# Editing a minibinder against the ATP-cone domain of NrdR

The target was the ATP-cone domain of the transcriptional repressor NrdR from Lactobacillus delbrueckii subsp. bulgaricus.

Target sequence: LLVIKNDGTREAFSREKILNGVAAACQKRPVTSEQLNKLVDNVENRIRAKGVSEIYSKEIGELVMDQLADIDDVAYIRFASIYRQFTDMSS

Starting minibinder, 68 residues: ETTKEEIRDTEDLLEIAKREYKELQKLGKKFPGDKKIQKRLGIYERVIKSSREELVELFALYAAEDNQ

Folding the sequences together gives this model.
């Protein structure tokens, strides 16, 4: 499974990279490590259920934001800010 | 964590939320029936309101600490 980045390059899917990004957004928030791991598991499961060999990083970010929207409002905003920066590699 | 540090953190969050909310409102006007956009707008609205309320409380606390 490859992730297509905004600049067109491809990298291997990394559960750890997603988990680290979400954990950063949840810093000082009442979100347990169990909730974080479940969130990432759900995102992975949705991606694999698509049956594709490649996925856009934007699509992964949207799946994470959908999960965070039901968990913590502040974590959602912080992740969305990081995600926008990530998808706009120039800024 | 000092009261001063908490004020700065809350002000930073409020600024981010207001900026992103304004941009999302523009997108919501283009797609007024989009349920995902409406759900996301609600998140920003709640955080903007709670952050403003929190700043009022933090400024009152800071003033009390400063006067000791």
């Amino acid at each position: 499974l490859l992730v297509i980045k905004n600049d067109g390059t491809r990298e291997a899917f990394s559960r750890e990279k997603i988990l680290n990004g979400v954990a950063a957004a949840c810093q000082k928030r009442p979100v347990t490590s169990e909730q974080l791991n479940k969130l990432v598991d759900n995102v992975e499961n949705r991606i694999r259920a698509k049956g594709v060999s490649e996925i856009y990083s934007k699509e992964i970010g949207e799946l994470v934001m959908d999960q965070l929207a039901d968990i913590d409002d502040v974590a959602y905003i912080r992740f969305a800010s990081i995600y926008r920066q990530f998808t706009d590699m120039s800024s | 964590e000092t009261t001063k540090e908490e004020i700065r953190d809350t002000e930073d969050l409020l600024e981010i939320a207001k900026r992103e909310y304004k941009e999302l409102q523009k997108l919501g006007k283009k797609f007024p029936g989009d349920k995902k956009i409406q759900k996301r707008l609600g998140i920003y609205e709640r955080v903007i309101k709670s952050s403003r309320e929190e700043l009022v409380e933090l400024f009152a606390l800071y003033a009390a600490e400063d006067n000791q």

The target's site was mostly helical. Its Ala69, Val74, Tyr76 and Ile77 formed a hydrophobic patch, accompanied by acidic Glu62, Asp66, Asp70 and Asp73, polar Ser81 and basic Arg84. The binder met it with two helices, the first carrying Leu13 and Glu20, the second the contacts from Lys36 to Val47.

All structures and outcomes here were computed, not measured. Each step edited the best design so far, initially the starting design. Residues belong to the binder unless identified as the target's.

1. Changing Ala17 to Met and Arg40 to Tyr greatly destabilized the predicted complex. Ala17 had grazed target Ile77, while Arg40 had formed salt bridges with target Glu62 and Asp66 and both hydrogen-bonded to and rested against target Tyr76. The variant could not be placed reliably. Tyrosine lacks the charge for those bridges and methionine needs more room, so either edit could have been responsible.

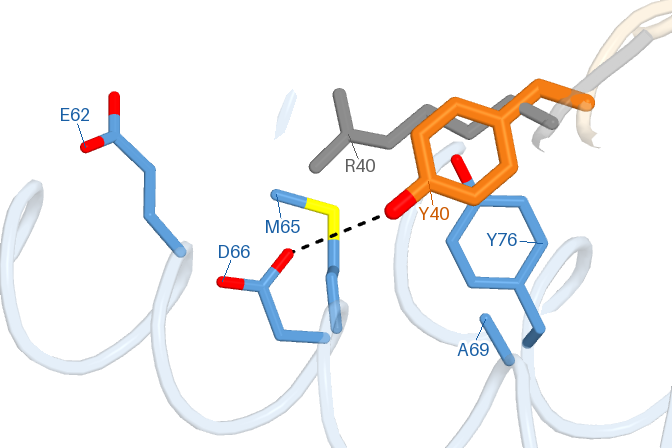
Arg40 to Tyr, with the old side chain gray, the new one orange, and target Glu62, Asp66, Tyr76 and their neighbours blue. The close-ups each come from a single predicted structure, whose polar contacts are dashed; the text goes by what most predictions agree on, which may be fewer bonds.

2. Computationally, the binder carrying Ile16 to Thr bound comparably to the best design so far, and the edit was not kept. Either side chain only brushed target Ile77 and Ser81, suggesting a peripheral position. Elsewhere, Glu20 stopped resting against target Ser81, and Arg19 approached the like-charged target Arg84, without evident net cost.

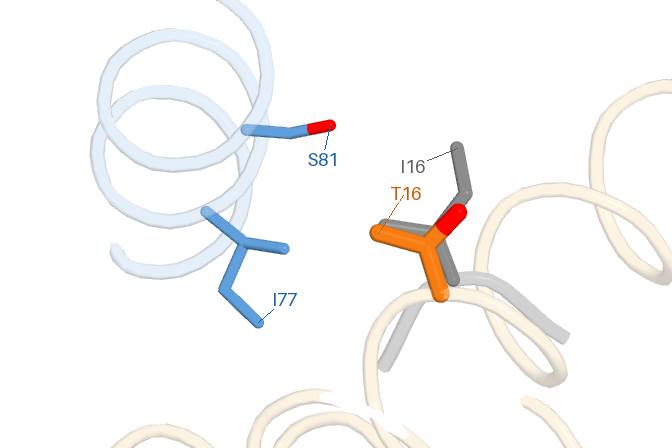
Ile16 to Thr beside target Ile77 and Ser81.

3. Under Glu20 to Ala, Lys36 to Arg and Val47 to Met, the modelled interface became much weaker. Glu20 had paired with target Arg84, Lys36 with target Asp66, and Val47 had sat against target Asp73 and Ile77. No dependable arrangement emerged. Arginine preserves the positive charge, making the lost acid or the longer methionine likelier causes, though neither was isolated.

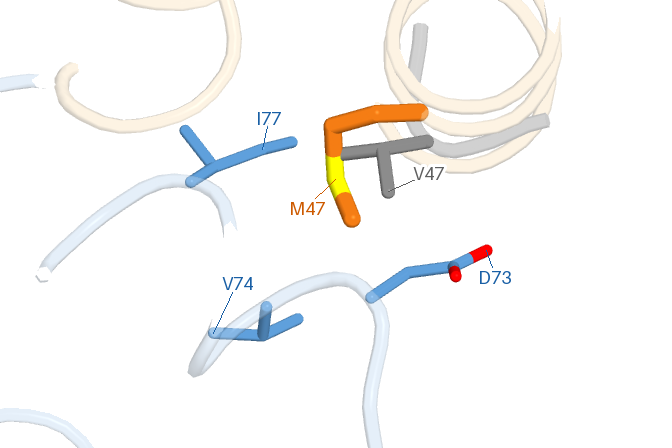
Val47 to Met near target Asp73, Val74 and Ile77.

4. As a result of Glu20 to Gln, Lys36 to Val and Ile43 to Asn, predicted affinity decreased sharply. Ile43 had nestled among target Ala69, Asp73, Tyr76 and Ile77, a largely nonpolar setting that probably suits an amide poorly. The other edits each removed a salt-bridging charge. The new contacts were too uncertain to separate these effects.

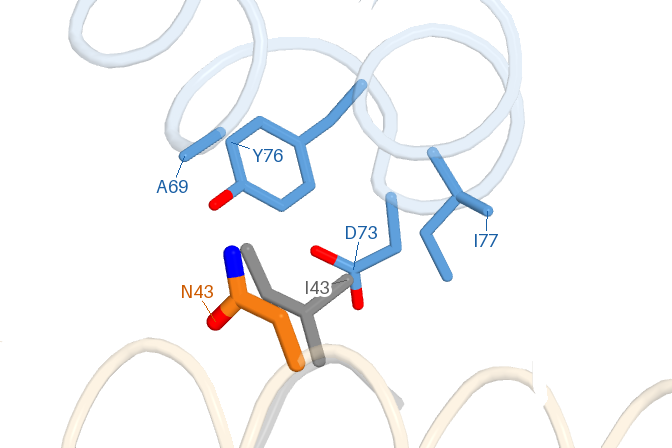
Ile43 to Asn among target Ala69, Asp73, Tyr76 and Ile77.

5. For Glu1 to Pro, Leu13 to His and Ala17 to Ile, the computed call was far worse. Glu1 had hardly reached target Lys28, whereas Leu13 had covered target Val74 and Ile77. The variant's position was unresolved, but a polar histidine or a bulkier residue at 17 might have disturbed the first helix's fit against that patch.

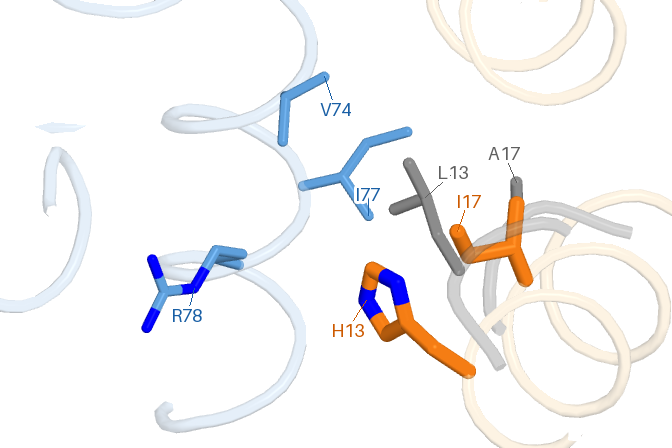
Leu13 to His and Ala17 to Ile near target Val74, Ile77 and Arg78.

6. The takeaway for Leu13 to Ala and Lys36 to Phe was that predicted binding deteriorated severely. No convincing complex formed. Alanine has little of leucine's reach toward target Val74 and Ile77, and phenylalanine cannot form a salt bridge with target Asp66, so both packing and charge pairing may have suffered.

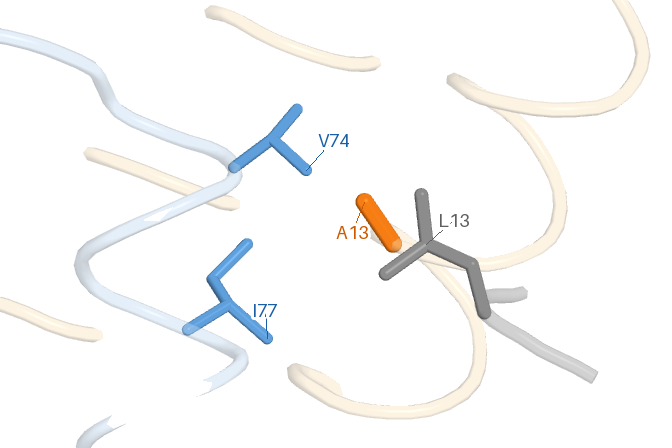
Leu13 to Ala beside target Val74 and Ile77.

7. Changing Leu61 to Arg stabilized the predicted complex, and this variant replaced the start as the best design so far. Neither residue, late in the second helix, made steady contact with the target, so contacts did not explain the gain. Added positive charge might have complemented the acidic site from a distance.

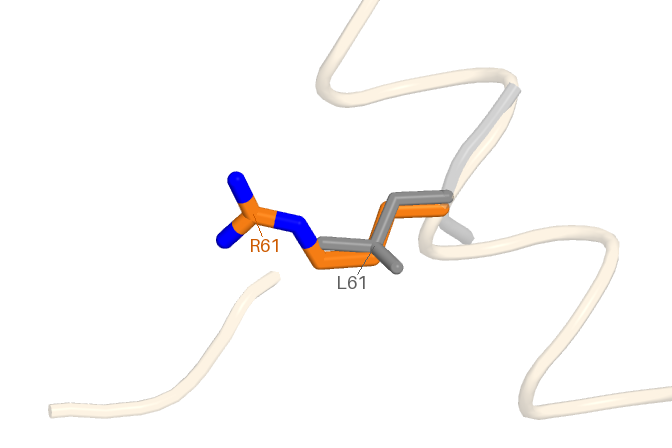
Leu61 to Arg, with no target residue close enough to draw.

8. Computationally, the binder carrying Leu13 to Pro, Glu20 to Asp and Tyr44 to Met bound far less favorably than the best design so far. Leu13 had touched target Val74, Glu20 had paired with target Arg84, and Tyr44 had leaned on target Tyr76 and Ile77. The variant had no trustworthy placement. Aspartate retains the charge, so suspicion fell more on the helix-breaking proline and the lost aromatic ring.

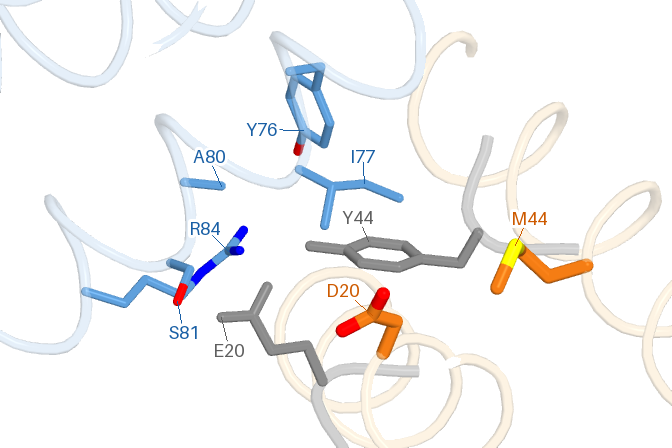
Glu20 to Asp and Tyr44 to Met, overlaid on the earlier design's pose, near target Tyr76, Ile77, Ser81 and Arg84.

9. Under Leu13 to Asn and Ile43 to Leu, the modelled interface became much weaker, with no clear docking geometry. Asparagine put a polar group where leucine had met target Val74. Leucine at 43 stayed hydrophobic, but its different branching may have fitted less well against target Tyr76 and Ile77. Either edit might have sufficed.

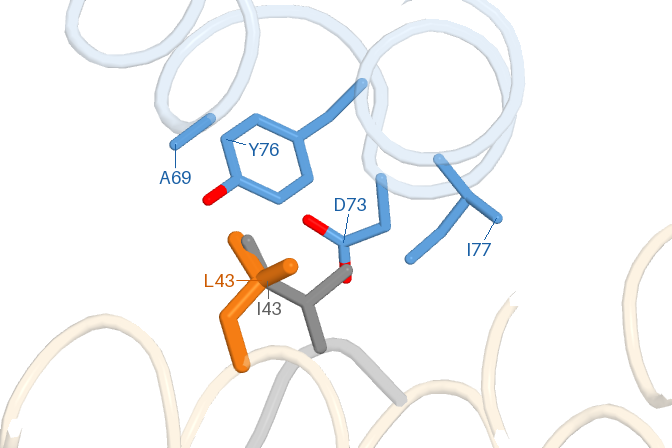
Ile43 to Leu among target Ala69, Asp73, Tyr76 and Ile77.

10. As a result of Lys36 to His, Lys39 to Phe and Val47 to Asp, predicted affinity fell steeply. The lysines had paired with target Asp66 and Asp70, and Val47 had lain against target Asp73 and Ile77. New contacts could not be assigned, but removing positive charges while adding a negative one probably worked against this acidic surface.

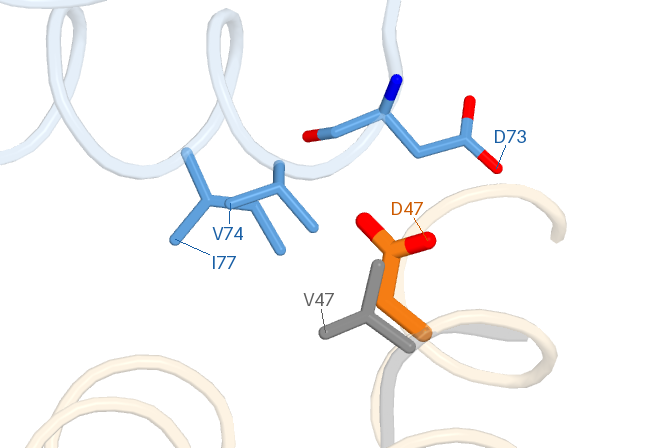
Val47 to Asp, overlaid on the earlier design's pose, near target Asp73, Val74 and Ile77.

11. For Glu1 to Ser and Glu11 to Gln, the computed call was better, and both edits joined Arg61 in the best design so far. Neither the chain's tip nor position 11 in the first helix held a lasting target contact, before or after. Contacts therefore offered no explanation, although removing two acids shifted the net charge in the same direction as step 7.

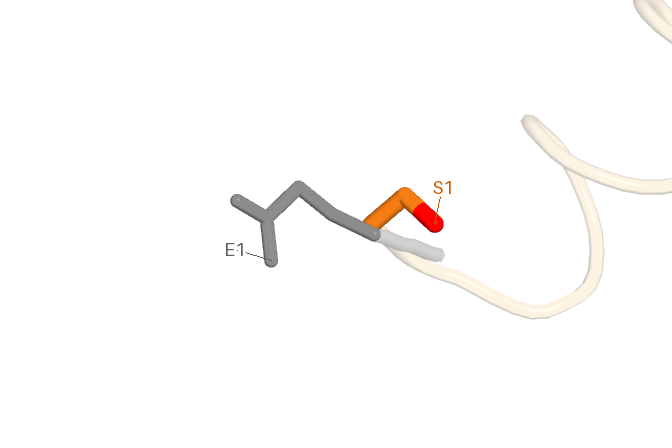
Glu1 to Ser, with no target residue within drawing range.

12. The takeaway for Thr3 to Ile was that predicted binding held roughly steady, and Thr3 stayed. Early in the first helix, neither side chain engaged the target consistently, so the added hydrophobic surface presumably had nothing there to settle against.

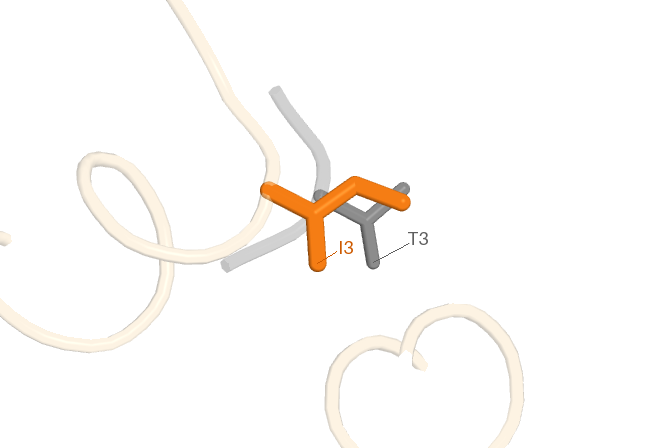
Thr3 to Ile, with no target residue near enough to show.

13. Changing Glu20 to Asp, Glu65 to Phe and the binder's Asp66 to Gly stabilized the predicted complex, and all three were carried forward. Asp20 kept the salt bridge with target Arg84, while Ala17 now packed against target Ile77 and Arg19 hydrogen-bonded to target Ser81. Binder positions 65 and 66 had no persistent target contacts either way. The shorter acid may have let the first helix settle closer, or shedding two more negative charges may have helped.

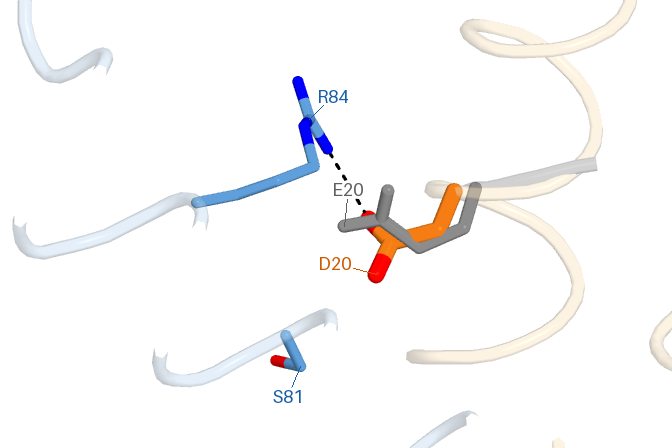
Glu20 to Asp beside target Ser81 and Arg84.

14. Computationally, the binder carrying Ile16 to Thr and Glu23 to Ala bound comparably to the best design so far, and neither edit was kept. Position 16 again skimmed target Ile77 and Ser81, and position 23 had no regular partner. Asp9 lost a salt bridge with target Lys28, and Val47 lost contact with target Val74, suggesting that neither interaction was essential.

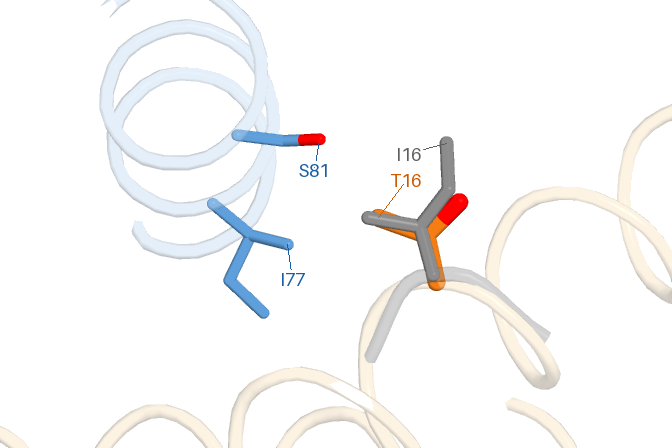
Ile16 to Thr near target Ile77 and Ser81.

15. Under Leu13 to Val, Arg40 to Ile and Tyr44 to Ile, the modelled interface became far weaker, leaving the binder's placement uncertain. The edits shortened the side chain facing target Val74, removed the charge paired with target Glu62 and Asp66, and took away the ring against target Tyr76 and Ile77. Hydrophobicity alone apparently could not replace those shapes and charges.

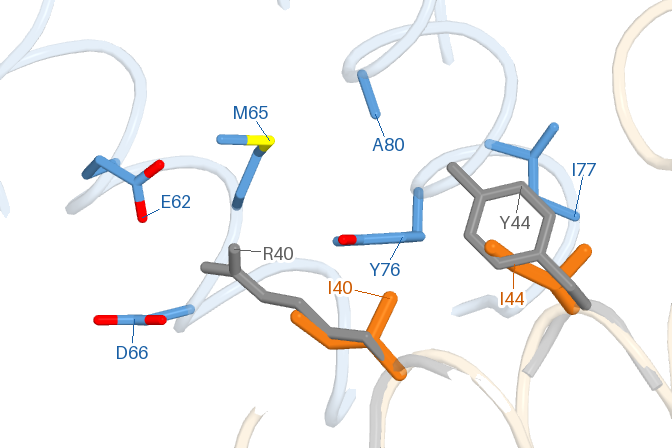
Arg40 to Ile and Tyr44 to Ile, overlaid on the earlier design's pose, near target Glu62, Asp66, Tyr76 and Ile77.

16. As a result of Ala17 to Leu, predicted affinity decreased greatly. Leucine still lay against target Ile77, but the links from Asp9 to target Lys28 and from Arg19 to target Ser81 disappeared. This single edit suggested that extra bulk displaced the first helix, consistent with the methionine and isoleucine variants in steps 1 and 5.

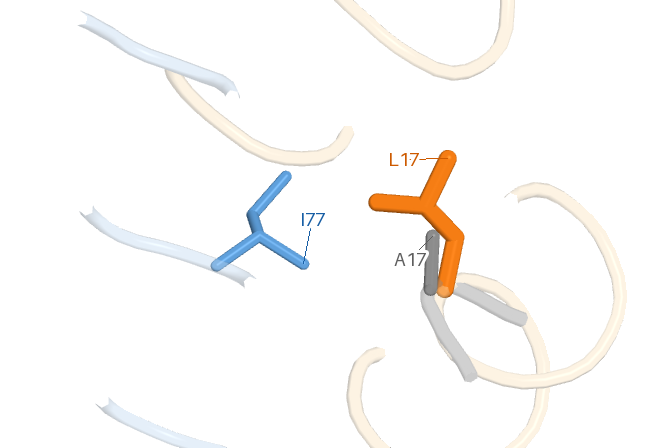
Ala17 to Leu beside target Ile77.

17. For Arg40 to Lys, Arg46 to Gln and Val47 to Gly, the computed call was far worse. Lys40 kept the bridge to target Glu62 but lost target Asp66 and Tyr76, suggesting that arginine's broad, flat end offered more than charge. Gln46 touched target Asp73 without the former salt bridge, and Gly47 scarcely reached target Asp73, Val74 and Ile77. First-helix contacts shifted too, and a new bridge from Glu54 to target Arg29 did not compensate.

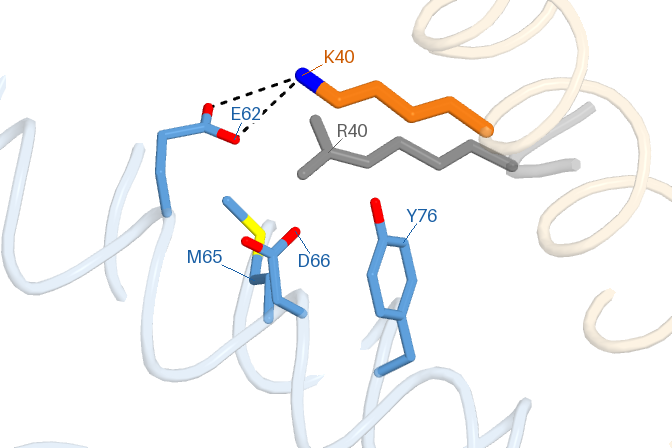
Arg40 to Lys near target Glu62, Met65, Asp66 and Tyr76.

18. The takeaway for Asp20 to Ala and Glu23 to Asp was that predicted binding deteriorated. Alanine gave up the salt bridge with target Arg84, while position 23 still lacked a steady partner. Asp9, Ala17 and Arg19 also lost their target contacts, suggesting that the acid at 20 had helped hold the first helix in place.

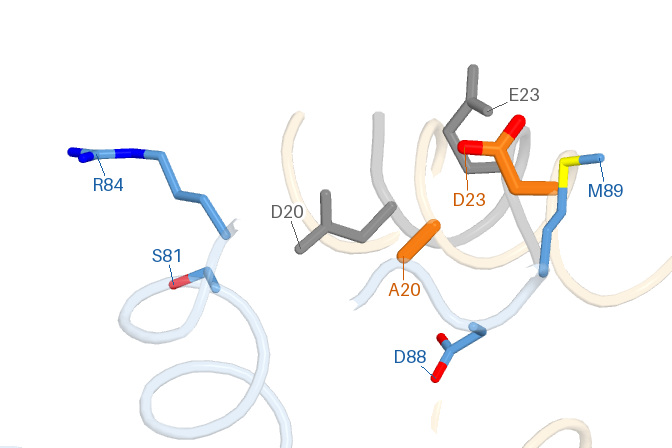
Asp20 to Ala and Glu23 to Asp near target Ser81, Arg84, Asp88 and Met89.

The best design overall came from step 13 and was predicted to bind far better than the start, with a confidently modelled interface. It carried Glu1 to Ser, Glu11 to Gln, Glu20 to Asp, Leu61 to Arg, Glu65 to Phe and Asp66 to Gly.

Final sequence: STTKEEIRDTQDLLEIAKRDYKELQKLGKKFPGDKKIQKRLGIYERVIKSSREELVELFARYAAFGNQ

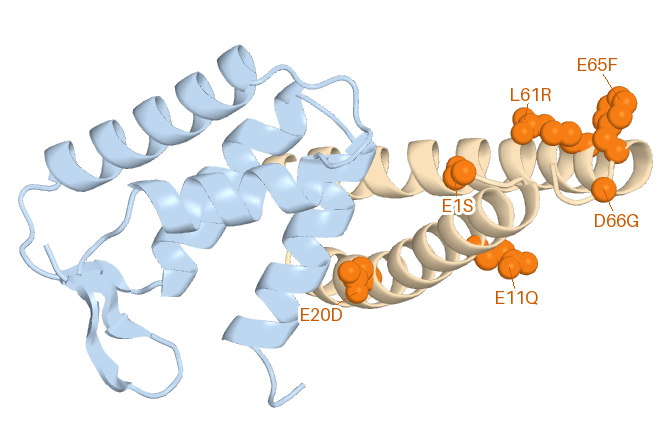
The whole final complex, with the target pale blue, the binder pale orange, and side chains that differ from the start as orange spheres.

On the second helix, the predictions favored positive residues facing the target's acids: Lys36 for target Asp66, Lys39 for target Asp70, Arg46 for target Asp73, and Arg40 for target Glu62 and Asp66 as well as Tyr76. Branched Ile43 and Val47 and aromatic Tyr44 covered the hydrophobic patch. On the first helix, they favored leucine at 13, a small alanine at 17 and an acid at 20 facing target Arg84, with Arg19 reaching target Ser81. Most of these preferences rested on combined edits.

Away from the interface, every predicted gain made the binder's net charge more positive, though that mechanism remained an inference. The predictions argued against adding bulk at 17, reshaping the hydrophobic contacts or making them polar, and stripping the charges that paired with the target.